The target is a methyltransferase type 11 domain-containing protein.

Target sequence: MSEKRMSIQNNRNTAAAKAEAAYDPSMLNGTPRLDQSSVLAAYARWAPFYDFVFSRSFGFGRLFGLARRNALAHINARQGSLLEIGVGTGVALGDYARHLQVTGIDLSPEMLRVARKKVRDEGLTHVVDLLEMDASRLTFADGTFDTAATMFTITVVPHPEAVMAEIERVLKPGGEALIVSHFASERGWRHGLETLMTPLTSRLGWRPDFPVARLLDRPGLRHLETRSLDPFGVFSMVRLQRV

Starting nanobody, with residues numbered sequentially along the chain: QVQLVESGGGPVEAGGSLRLSCAASGRTSSIHAMAWFRQAPGKEREFLSVLRWSFDDASIADSVKGRFTMSRDPAKITVYLQMNGLKPEDTAVYYCAAITNKYSGRLLDPSAYSDWGQGTQVTVSS

Structure prediction before any mutation:
Amino acid sequence: MSEKRMSIQNNRNTAAAKAEAAYDPSMLNGTPRLDQSSVLAAYARWAPFYDFVFSRSFGFGRLFGLARRNALAHINARQGSLLEIGVGTGVALGDYARHLQVTGIDLSPEMLRVARKKVRDEGLTHVVDLLEMDASRLTFADGTFDTAATMFTITVVPHPEAVMAEIERVLKPGGEALIVSHFASERGWRHGLETLMTPLTSRLGWRPDFPVARLLDRPGLRHLETRSLDPFGVFSMVRLQRV
Amino acid sequence: QVQLVESGGGPVEAGGSLRLSCAASGRTSSIHAMAWFRQAPGKEREFLSVLRWSFDDASIADSVKGRFTMSRDPAKITVYLQMNGLKPEDTAVYYCAAITNKYSGRLLDPSAYSDWGQGTQVTVSS
């Protein structure tokens, strides 16, 4: 890991990497960098309203549901073991195909309590376990999973590059990472809408200005595609493959 | 290694109850879940229930939900299967199983379980 990471870091010793090292760690592109305590506080504050704000029953939640459904179509075509990072209250758990062996993680014990109840009540025996775990420090062995999926989580963690490093480590060779989130647009009507939404979504811990490029600078994960998951292009799926 | 020993089986009349026990010994710290299966003569092993250590309560198969419950005694690494309203169709050898190899196999499949007990016979007379 360290020697490979240093080699990767040497390839990224460009002007962009040096500019990142010179930035105030608490600021990114003029926006305060989210720390772990800020993220946990936002989750704790808004956990009872999660389904209200991000569910498919609220207008924006309908886009979340559509994006999740489209990502699940790809996930369910895969075989073997699946890690879901940021399982939350377990909204997706019942919709995974039963031939998959699903393990979920989240930092919030309150969310996991709800997800575990769902697993028991609905008899979801394809769910192997639900664990409290920091995604930047996974306790799984190297090469454990065929698929790793994270939906609506990567843009709210304090160190998404550390999460990506752990995803790379725990995937089997040839395994896929599927990252579903809103990623920043650079222009057009979407940029205007994202700018308008930033004050509200920042209070909810969401970063609408998160560039997809932060996920792609990893030689150990080959970029397979970035695909829109809704007609408006609000949510995308990034597919990466462990080399 | 983990050793599993079932007890509490035997003959019972229809409508009656039994409580099966499974005591684990050996490297019990490596156990992540324990489950109950049964096998009637001439049939495949049937999943009944699983208790994952991270969960508060067990998951129960639909075929026995409402009649069977699973619980544990964490002090001794012992799990129980409480069987109520027993029917002649419940006659089988009942097996305890454990998962010590994380994230392998599906929970319904016996192949997910690395360690098995010897089984205990339950015979329900009409």
């Amino acid at each position: 890991m360290s020697e490979k990471r240093m080699s990767i870091q040497n390839n990224r010793n460009t002007a962009a990497a040096k500019a990142e090292a010179a930035y105030d760690p608490s600021m990114l592109n003029g926006t305060p960098r989210l720390d772990q305590s800020s993220v946990l506080a936002a989750y704790a504050r808004w956990a009872p309203f999660y389904d209200f704000v991000f569910s498919r029953s609220f207008g924006f939640g309908r886009l979340f549901g559509l994006a999740r459904r489209n990502a699940l179509a790809h996930i369910n075509a895969r075989q073997g073991s699946l890690l879901e990072i940021g399982v939350g209250t377990g909204v997706a758990l019942g919709d995974y195909a039963r031939h998959l062996q699903v393990t979920g993680i989240d930092l919030s014990p309150e969310m996991l309590r709800v997800a575990r109840k769902k697993v028991r009540d609905e008899g979801l025996t394809h769910v192997v376990d639900l664990l409290e775990m920091d995604a930047s420090r996974l306790t799984f062995a190297d090469g454990t999973f065929d698929t790793a999926a994270t939906m609506f989580t990567i843009t709210v963690v304090p160190h998404p590059e550390a999460v990506m490093a752990e995803i790379e480590r725990v995937l089997k060779p040839g395994g896929e990472a599927l990252i579903v989130s809103h990623f920043a647009s650079e222009r057009g009507w979407r940029h205007g809408l994202e700018t308008l939404m930033t004050p509200l979504t920042s209070r909810l811990g969401w970063r609408p200005d998160f560039p997809v490029a932060r996920l792609l600078d990893r030689p150990g994960l080959r970029h397979l595609e970035t695909r829109s998951l809704d007609p408006f292009g609000v949510f995308s799926m990034v597919r990466l493959q462990r080399v | 290694q983990v050793q599993l020993v079932e007890s509490g089986g035997g003959p019972v009349e229809a409508g009656g109850s039994l409580r099966l026990s499974c005591a684990a010994s050996g490297r019990t710290s490596s156990i992540h879940a324990m489950a109950w299966f049964r096998q009637a003569p001439g049939k495949e092993r049937e999943f009944l229930s699983v208790l994952r250590w991270s969960f508060d309560d067990a998951s129960i198969a639909d075929s026995v939900k409402g009649r069977f419950t699973m619980s544990r005694d964490p002090a001794k690494i012992t799990v129980y299967l409480q069987m109520n309203g027993l029917k002649p169709e419940d006659t089988a050898v009942y097996y305890c199983a454990a998962i010590t190899n994380k994230y392998s196999g599906r929970l319904l499949d016996p192949s997910a379980y690395s360690d098995w007990g010897q089984g205990t016979q339950v015979t329900v007379s009409s």

All structures and outcomes here are computed predictions, and none has been tested in the lab.

## Variant 1: F55M, Y103A, S104F

Does combining F55M, Y103A and S104F make a better binder than the starting design, our first baseline?

Prediction: No, it binds far worse.

The binder's Phe55, in CDR2, packs against the target's Arg116, Val119, Arg120 and Leu130. Methionine keeps Arg116 and Val119 and reaches Asp129, but lets go of the others. In CDR3, Ala103 loses tyrosine's contacts with the target's Thr103, Phe140 and Thr144, while Phe104 settles against its Val128 and Phe140. The pose also shifts, so no single mutation can be blamed. The baseline stays.

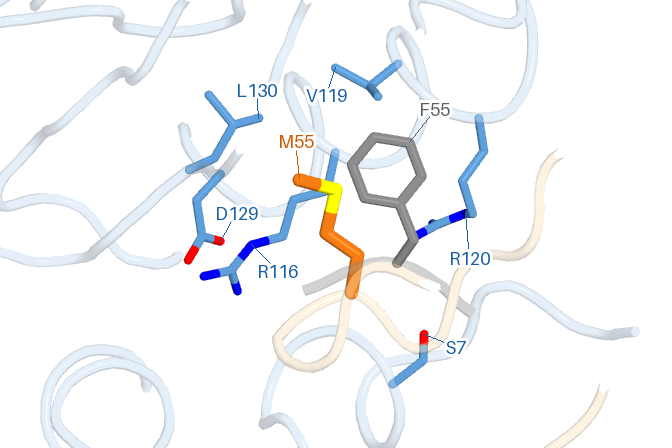
F55M near the target's Arg116, Val119, Arg120 and Leu130, with the old binder laid onto the new pose, the old side chain gray, the new one orange and target residues blue. Dashes in these pictures mark polar contacts in a single prediction; a bond that most other predictions lack is treated as absent in the text.

## Variant 2: F55L, G105I

Do F55L and G105I together help or hurt binding?

Prediction: They hurt it badly.

The variant has no reliable placement on the target. Leucine is greasy like the binder's Phe55 but lacks its broad, flat ring. Gly105, in CDR3, only grazes the target's Gln101 and Val128, and a branched isoleucine could crowd that spot or restrict the loop. Neither mutation is kept.

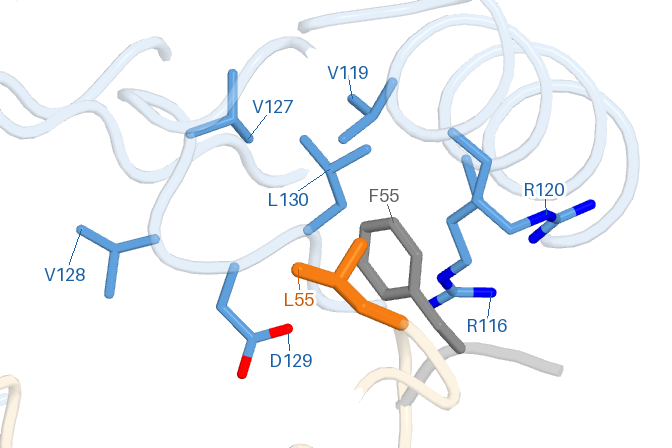
F55L beside the target's Arg116, Val119, Arg120 and Leu130.

## Variant 3: R52K, D57Y

Is the R52K, D57Y variant expected to keep, gain or lose binding?

Prediction: It is likely to lose a great deal.

In CDR2, Arg52 hydrogen-bonds to the backbone of the target's Val127 and Val128, and Asp57 rests against the target's Arg120. Lysine keeps the positive charge but lacks arginine's fan of hydrogen-bond donors, while tyrosine removes a negative charge next to a positive one. Either could explain why no dependable pose emerges. The baseline stands.

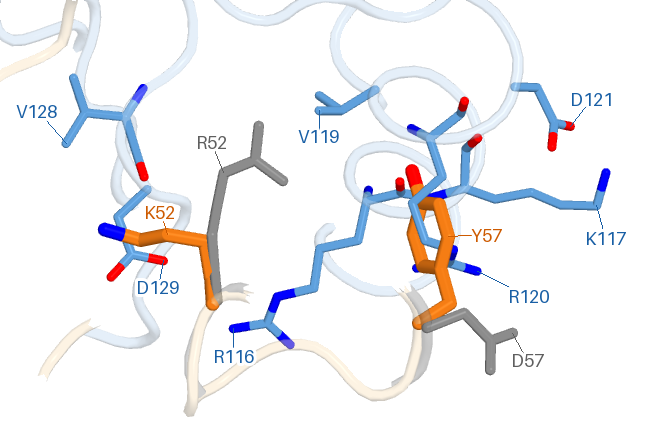
R52K and D57Y near the target's Arg120, Val128 and Asp129, with the variant laid onto the earlier pose.

## Variant 4: Y103E, L107F

Suppose Y103E and L107F go into CDR3. What happens to binding?

Prediction: It probably weakens sharply.

Glutamate puts a charge where the binder's Tyr103 meets the target's Thr103, Phe140 and Thr144, a largely uncharged patch. Phenylalanine adds bulk where Leu107 fits against the target's Thr125 and Val128. Both are plausible problems, but the docking is too uncertain to show what happens. Both are dropped.

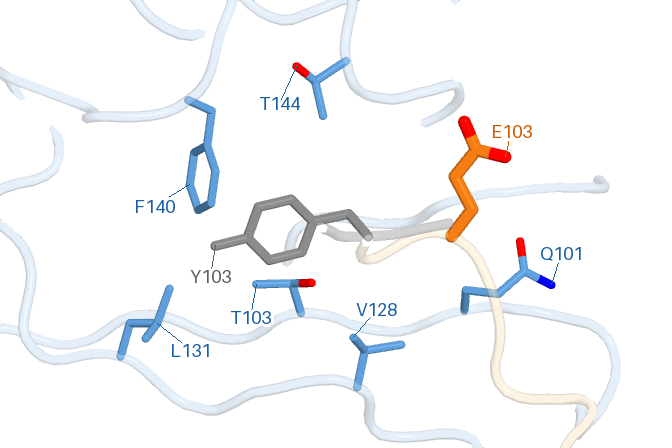
Y103E near the target's Thr103, Val128, Phe140 and Thr144.

## Variant 5: W53K, S54N, L108S

How does the W53K, S54N, L108S variant stack up against the baseline?

Prediction: It comes out ahead.

In CDR2, Trp53 has no lasting target contact, and Lys53 only brushes the target's Asp129. Asn54 keeps serine's hydrogen bonds to the target's Arg116 and Asp129, trading the bond to Leu130's backbone for packing on Asp129 and Leu131. In CDR3, Ser108 still sits against the target's Thr125 and adds a hydrogen bond that leucine's side chain cannot make.

Elsewhere, the binder's Arg52, Phe55 and Arg106 gain contact with the target's Val128, Asp129 and Arg98, respectively, while Tyr103 leaves Thr103 and Phe140. The credit cannot be divided, and all three mutations enter the new baseline.

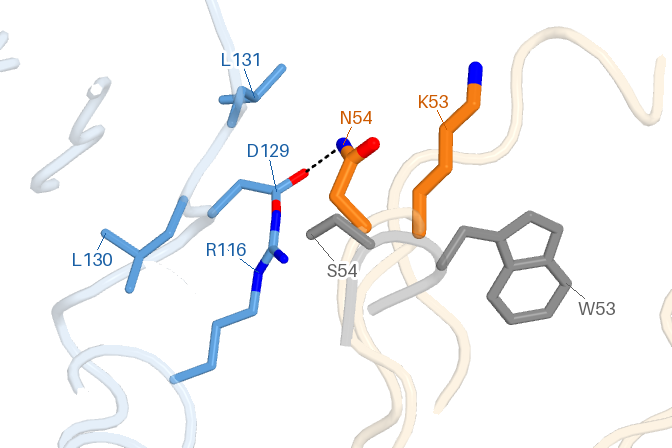
S54N and W53K beside the target's Arg116, Asp129, Leu130 and Leu131.

## Variant 6: Y103I

Real talk: is Y103I bad news for binding?

Prediction: No, it's good news, and binding rises.

In this baseline, the binder's Tyr103 leans on the target's Val128. Isoleucine holds that contact and also packs against Gln101. A compact, branched hydrophobic side chain seems to suit this surface better than a long aromatic one. Y103I is carried forward.

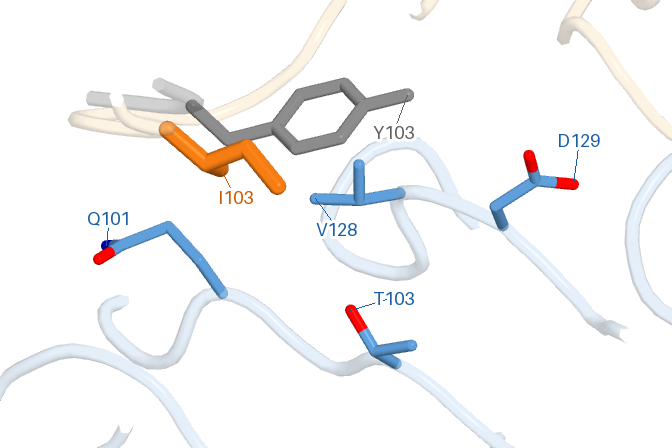
Y103I near the target's Gln101 and Val128.

## Variant 7: F55D, D57E

The claim is that F55D with D57E beats the baseline. Agree or disagree?

Prediction: Disagree; it binds far worse.

The binder's Asp57 now forms a salt bridge with the target's Arg120, and glutamate keeps that charge on a longer arm. Aspartate at 55 could attract the target's arginines, but it gives up the ring that covers Val119 and Leu130 and brings a like charge near Asp129. That looks like the costlier change, though the pair is tested together and yields no trustworthy pose. Neither is kept.

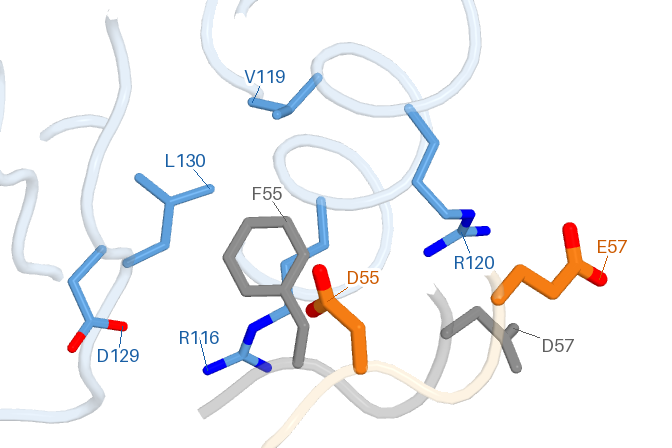
F55D and D57E near the target's Arg116, Val119, Arg120 and Asp129.

## Variant 8: F55Y

Does F55Y alone help or hurt?

Prediction: It hurts, by a wide margin.

One added hydroxyl leaves the nanobody without a convincing place to bind. The binder's Phe55 nestles among the target's Arg116, Val119, Arg120, Asp129 and Leu130, and that site may have no room or hydrogen-bond partner for a polar tip. Phenylalanine stays.

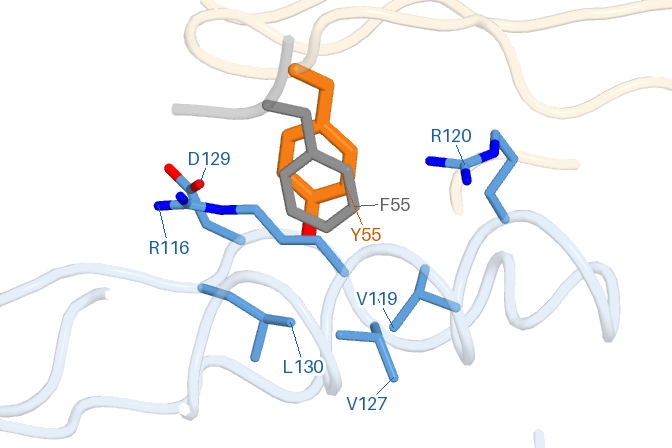
F55Y among the target's Arg116, Val119, Arg120, Asp129 and Leu130.

## Variant 9: R106Y, L107F, S108N

Should we expect R106Y, L107F and S108N to keep, gain or lose binding?

Prediction: A heavy loss is likely.

All three CDR3 residues touch the target's Thr125. Arg106 also lies against its Arg98 and His126, Leu107 makes a backbone-to-backbone hydrogen bond with Thr125 and packs on Val128, and Ser108 hydrogen-bonds to Thr125. Reshaping the whole stretch may spoil that close fit, but the pose is too uncertain to tell. The baseline is unchanged.

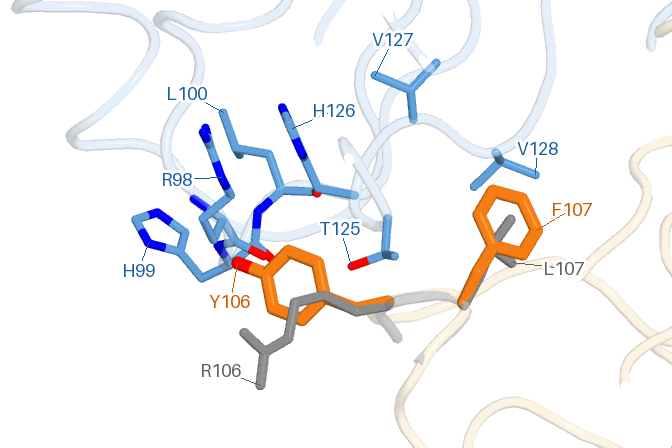
R106Y and L107F near the target's Arg98, Thr125, His126 and Val128, with the variant laid onto the earlier pose.

## Variant 10: N54P, S104G

What happens to binding if N54P and S104G are introduced?

Prediction: It probably falls steeply.

The binder's Asn54 hydrogen-bonds through its backbone to the target's Arg116 and Asp129, and through its side chain to Asp129. Proline has neither a backbone NH nor a polar side chain to offer. Ser104 hardly meets the target's Gln101, though glycine could loosen CDR3. No clear binding mode remains, and both mutations are discarded.

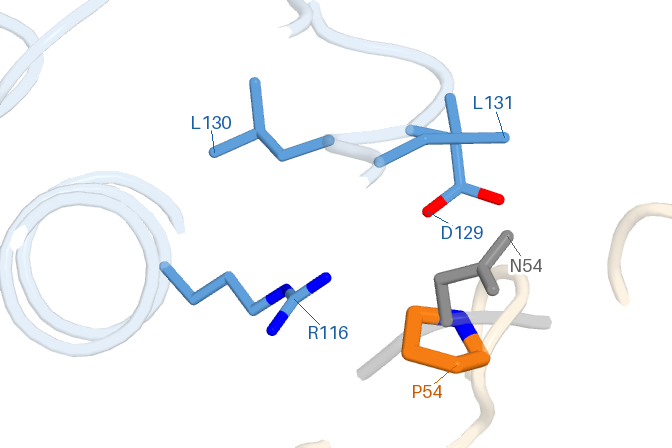
N54P near the target's Arg116, Asp129 and Leu131, with the variant laid onto the earlier pose.

## Variant 11: N54S, I103Y, S108F

Where does the N54S, I103Y, S108F variant stand against the baseline?

Prediction: It is far behind.

Ser54 keeps hydrogen bonds to the target's Arg116 and Asp129 and regains the one to Leu130's backbone. Tyr103 holds the target's Val128 but exchanges Gln101 for Thr144 and Phe145. Phe108 touches the target's Thr125 without serine's hydrogen bond, and the binder's Phe55 slips off Asp129. Variant 6 makes the return to tyrosine a suspect, and the lost bond at 108 may add to the cost. The baseline holds.

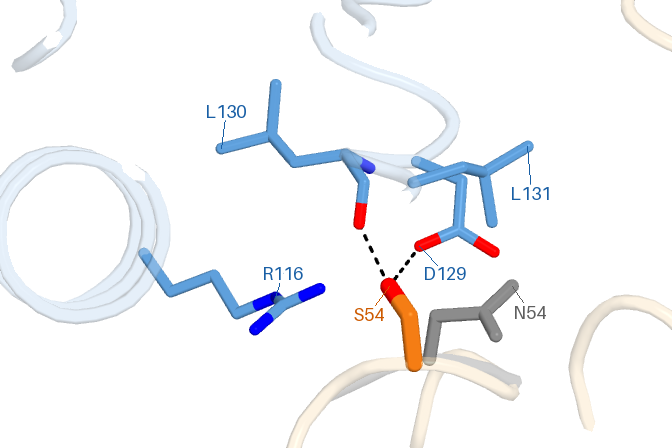
N54S near the target's Arg116, Asp129, Leu130 and Leu131.

## Variant 12: A33S, N54S

Are A33S and N54S bad news for binding?

Prediction: No, binding improves.

Ser54 hydrogen-bonds to the target's Asp129 and the backbone of Leu130, giving up asparagine's backbone bonds and its packing on Asp129 and Leu131. In CDR1, Ala33 makes no steady contact, and Ser33 just skims the target's Val128. The binder's Ile103 loses touch with Gln101.

These contacts don't clearly explain the gain, but the result suggests that N54S was not the main trouble in variant 11. Both mutations join the baseline.

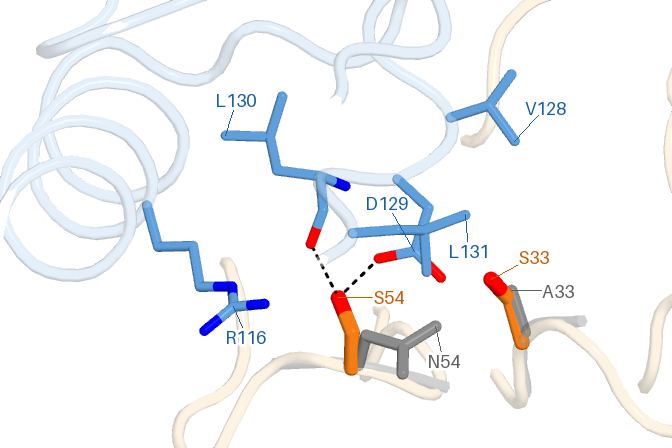
N54S and A33S near the target's Val128, Asp129 and Leu130.

## Variant 13: R52F

Agree or disagree: R52F makes a better binder than the baseline?

Prediction: Disagree; it binds much worse.

The binder's Arg52 now hydrogen-bonds to the backbone of the target's Leu124, Val127 and Val128, and packs against Val128 and Asp129. A phenyl ring cannot donate those bonds, which probably explains why the variant finds no credible fit. Arginine stays.

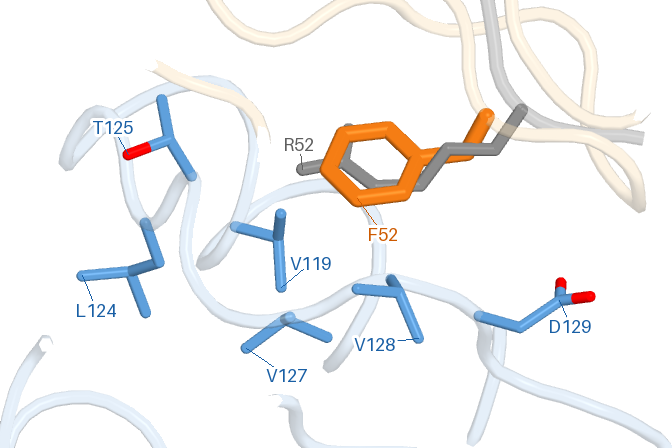
R52F near the target's Leu124, Val127, Val128 and Asp129.

## Variant 14: S59A, I103T

Do S59A and I103T help or hurt?

Prediction: They hurt a lot.

Ser59, in CDR2, lightly touches the target's Val119 and Arg120, and alanine loses even that. Threonine at 103 is branched like isoleucine but smaller and more polar, and it leaves the target's Val128 and only grazes Gln101. The binder's Lys102 picks up the target's Thr144, while Phe55 loses Asp129. Lost hydrophobic packing at 103 is a likely cause, though S59A may contribute. Neither is adopted.

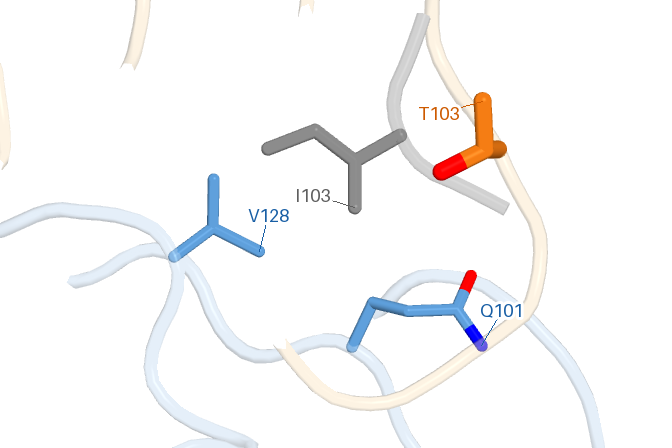
I103T near the target's Gln101 and Val128.

## Variant 15: S54A

Will S54A keep, gain or lose binding?

Prediction: It is likely to lose much of it.

Removing the hydroxyl from the binder's Ser54 removes its hydrogen bonds to the target's Asp129 and Leu130 backbone. Ala54 makes a backbone bond to the target's Arg116 instead, which apparently cannot compensate. Serine and asparagine both reach Asp129, so a small polar side chain seems to be what counts. Serine stays.

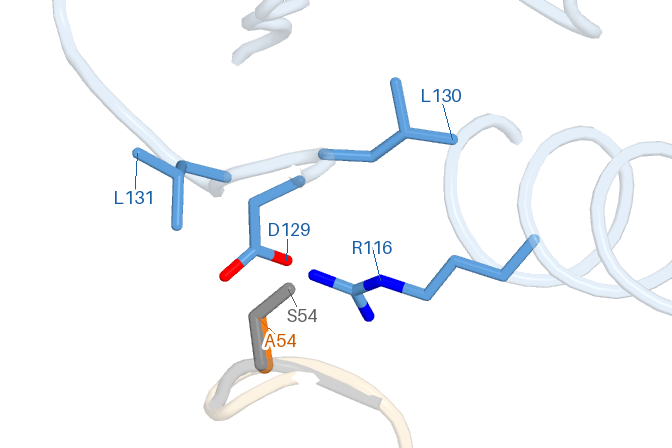
S54A near the target's Arg116, Asp129 and Leu130.

## Variant 16: R106Y

Suppose R106Y is made on its own. What happens to binding?

Prediction: It probably weakens a great deal.

The binder's Arg106 packs against the target's Thr125 and His126. Tyrosine keeps His126, packs on Arg98 and His99, and hydrogen-bonds to their backbones. However, it leaves Thr125, and the binder's Phe55 loses Asp129. The contacts alone don't explain so large a drop, though holding Thr125 may matter more than reaching new partners. The mutation is not kept.

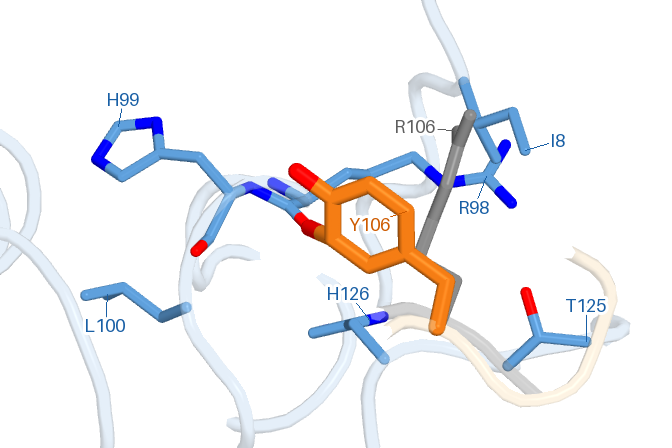
R106Y near the target's Arg98, His99, Thr125 and His126, with the old binder laid onto the new pose.

## The final design

Variant 12 is the best overall. It carries A33S, W53K, Y103I and L108S, with position 54 back at its original serine. It is predicted to bind far better than the starting design, and its interface is modelled with confidence.

Final sequence: QVQLVESGGGPVEAGGSLRLSCAASGRTSSIHSMAWFRQAPGKEREFLSVLRKSFDDASIADSVKGRFTMSRDPAKITVYLQMNGLKPEDTAVYYCAAITNKISGRLSDPSAYSDWGQGTQVTVSS

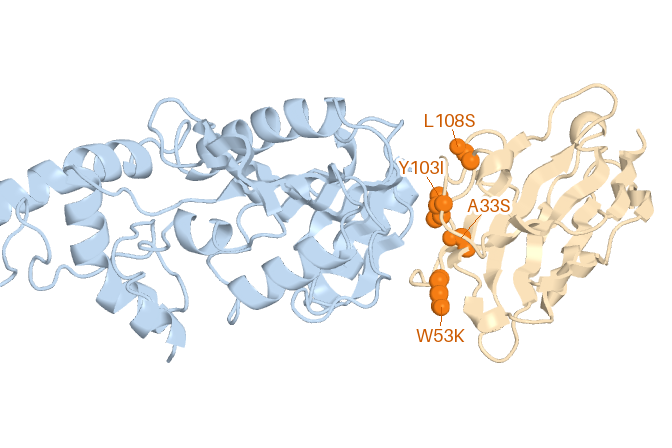
The final complex, with the target pale blue, the binder pale orange and the side chains that differ from the start as orange spheres.

## What this target wants

In CDR2, the predictions favor arginine at 52 to bond with the target's backbone at Leu124, Val127 and Val128, and a small polar residue at 54, serine in the best design, to engage Asp129. They favor phenylalanine at 55, against the target's Val119, Leu130 and nearby arginines. Asp57 supplies a salt bridge to Arg120, though it is never changed alone.

In CDR3, they favor a compact hydrophobic residue at 103, with isoleucine resting on the target's Val128. Arg106, Leu107 and Ser108 gather around the target's Thr125, although the evidence for the last two comes only from combined mutations.

The clearest changes to avoid are R52F, S54A, F55Y and R106Y, each predicted to weaken binding sharply on its own. Combinations that put a small or polar residue at 103, or an aromatic ring at 107 or 108, also fare poorly in the predictions.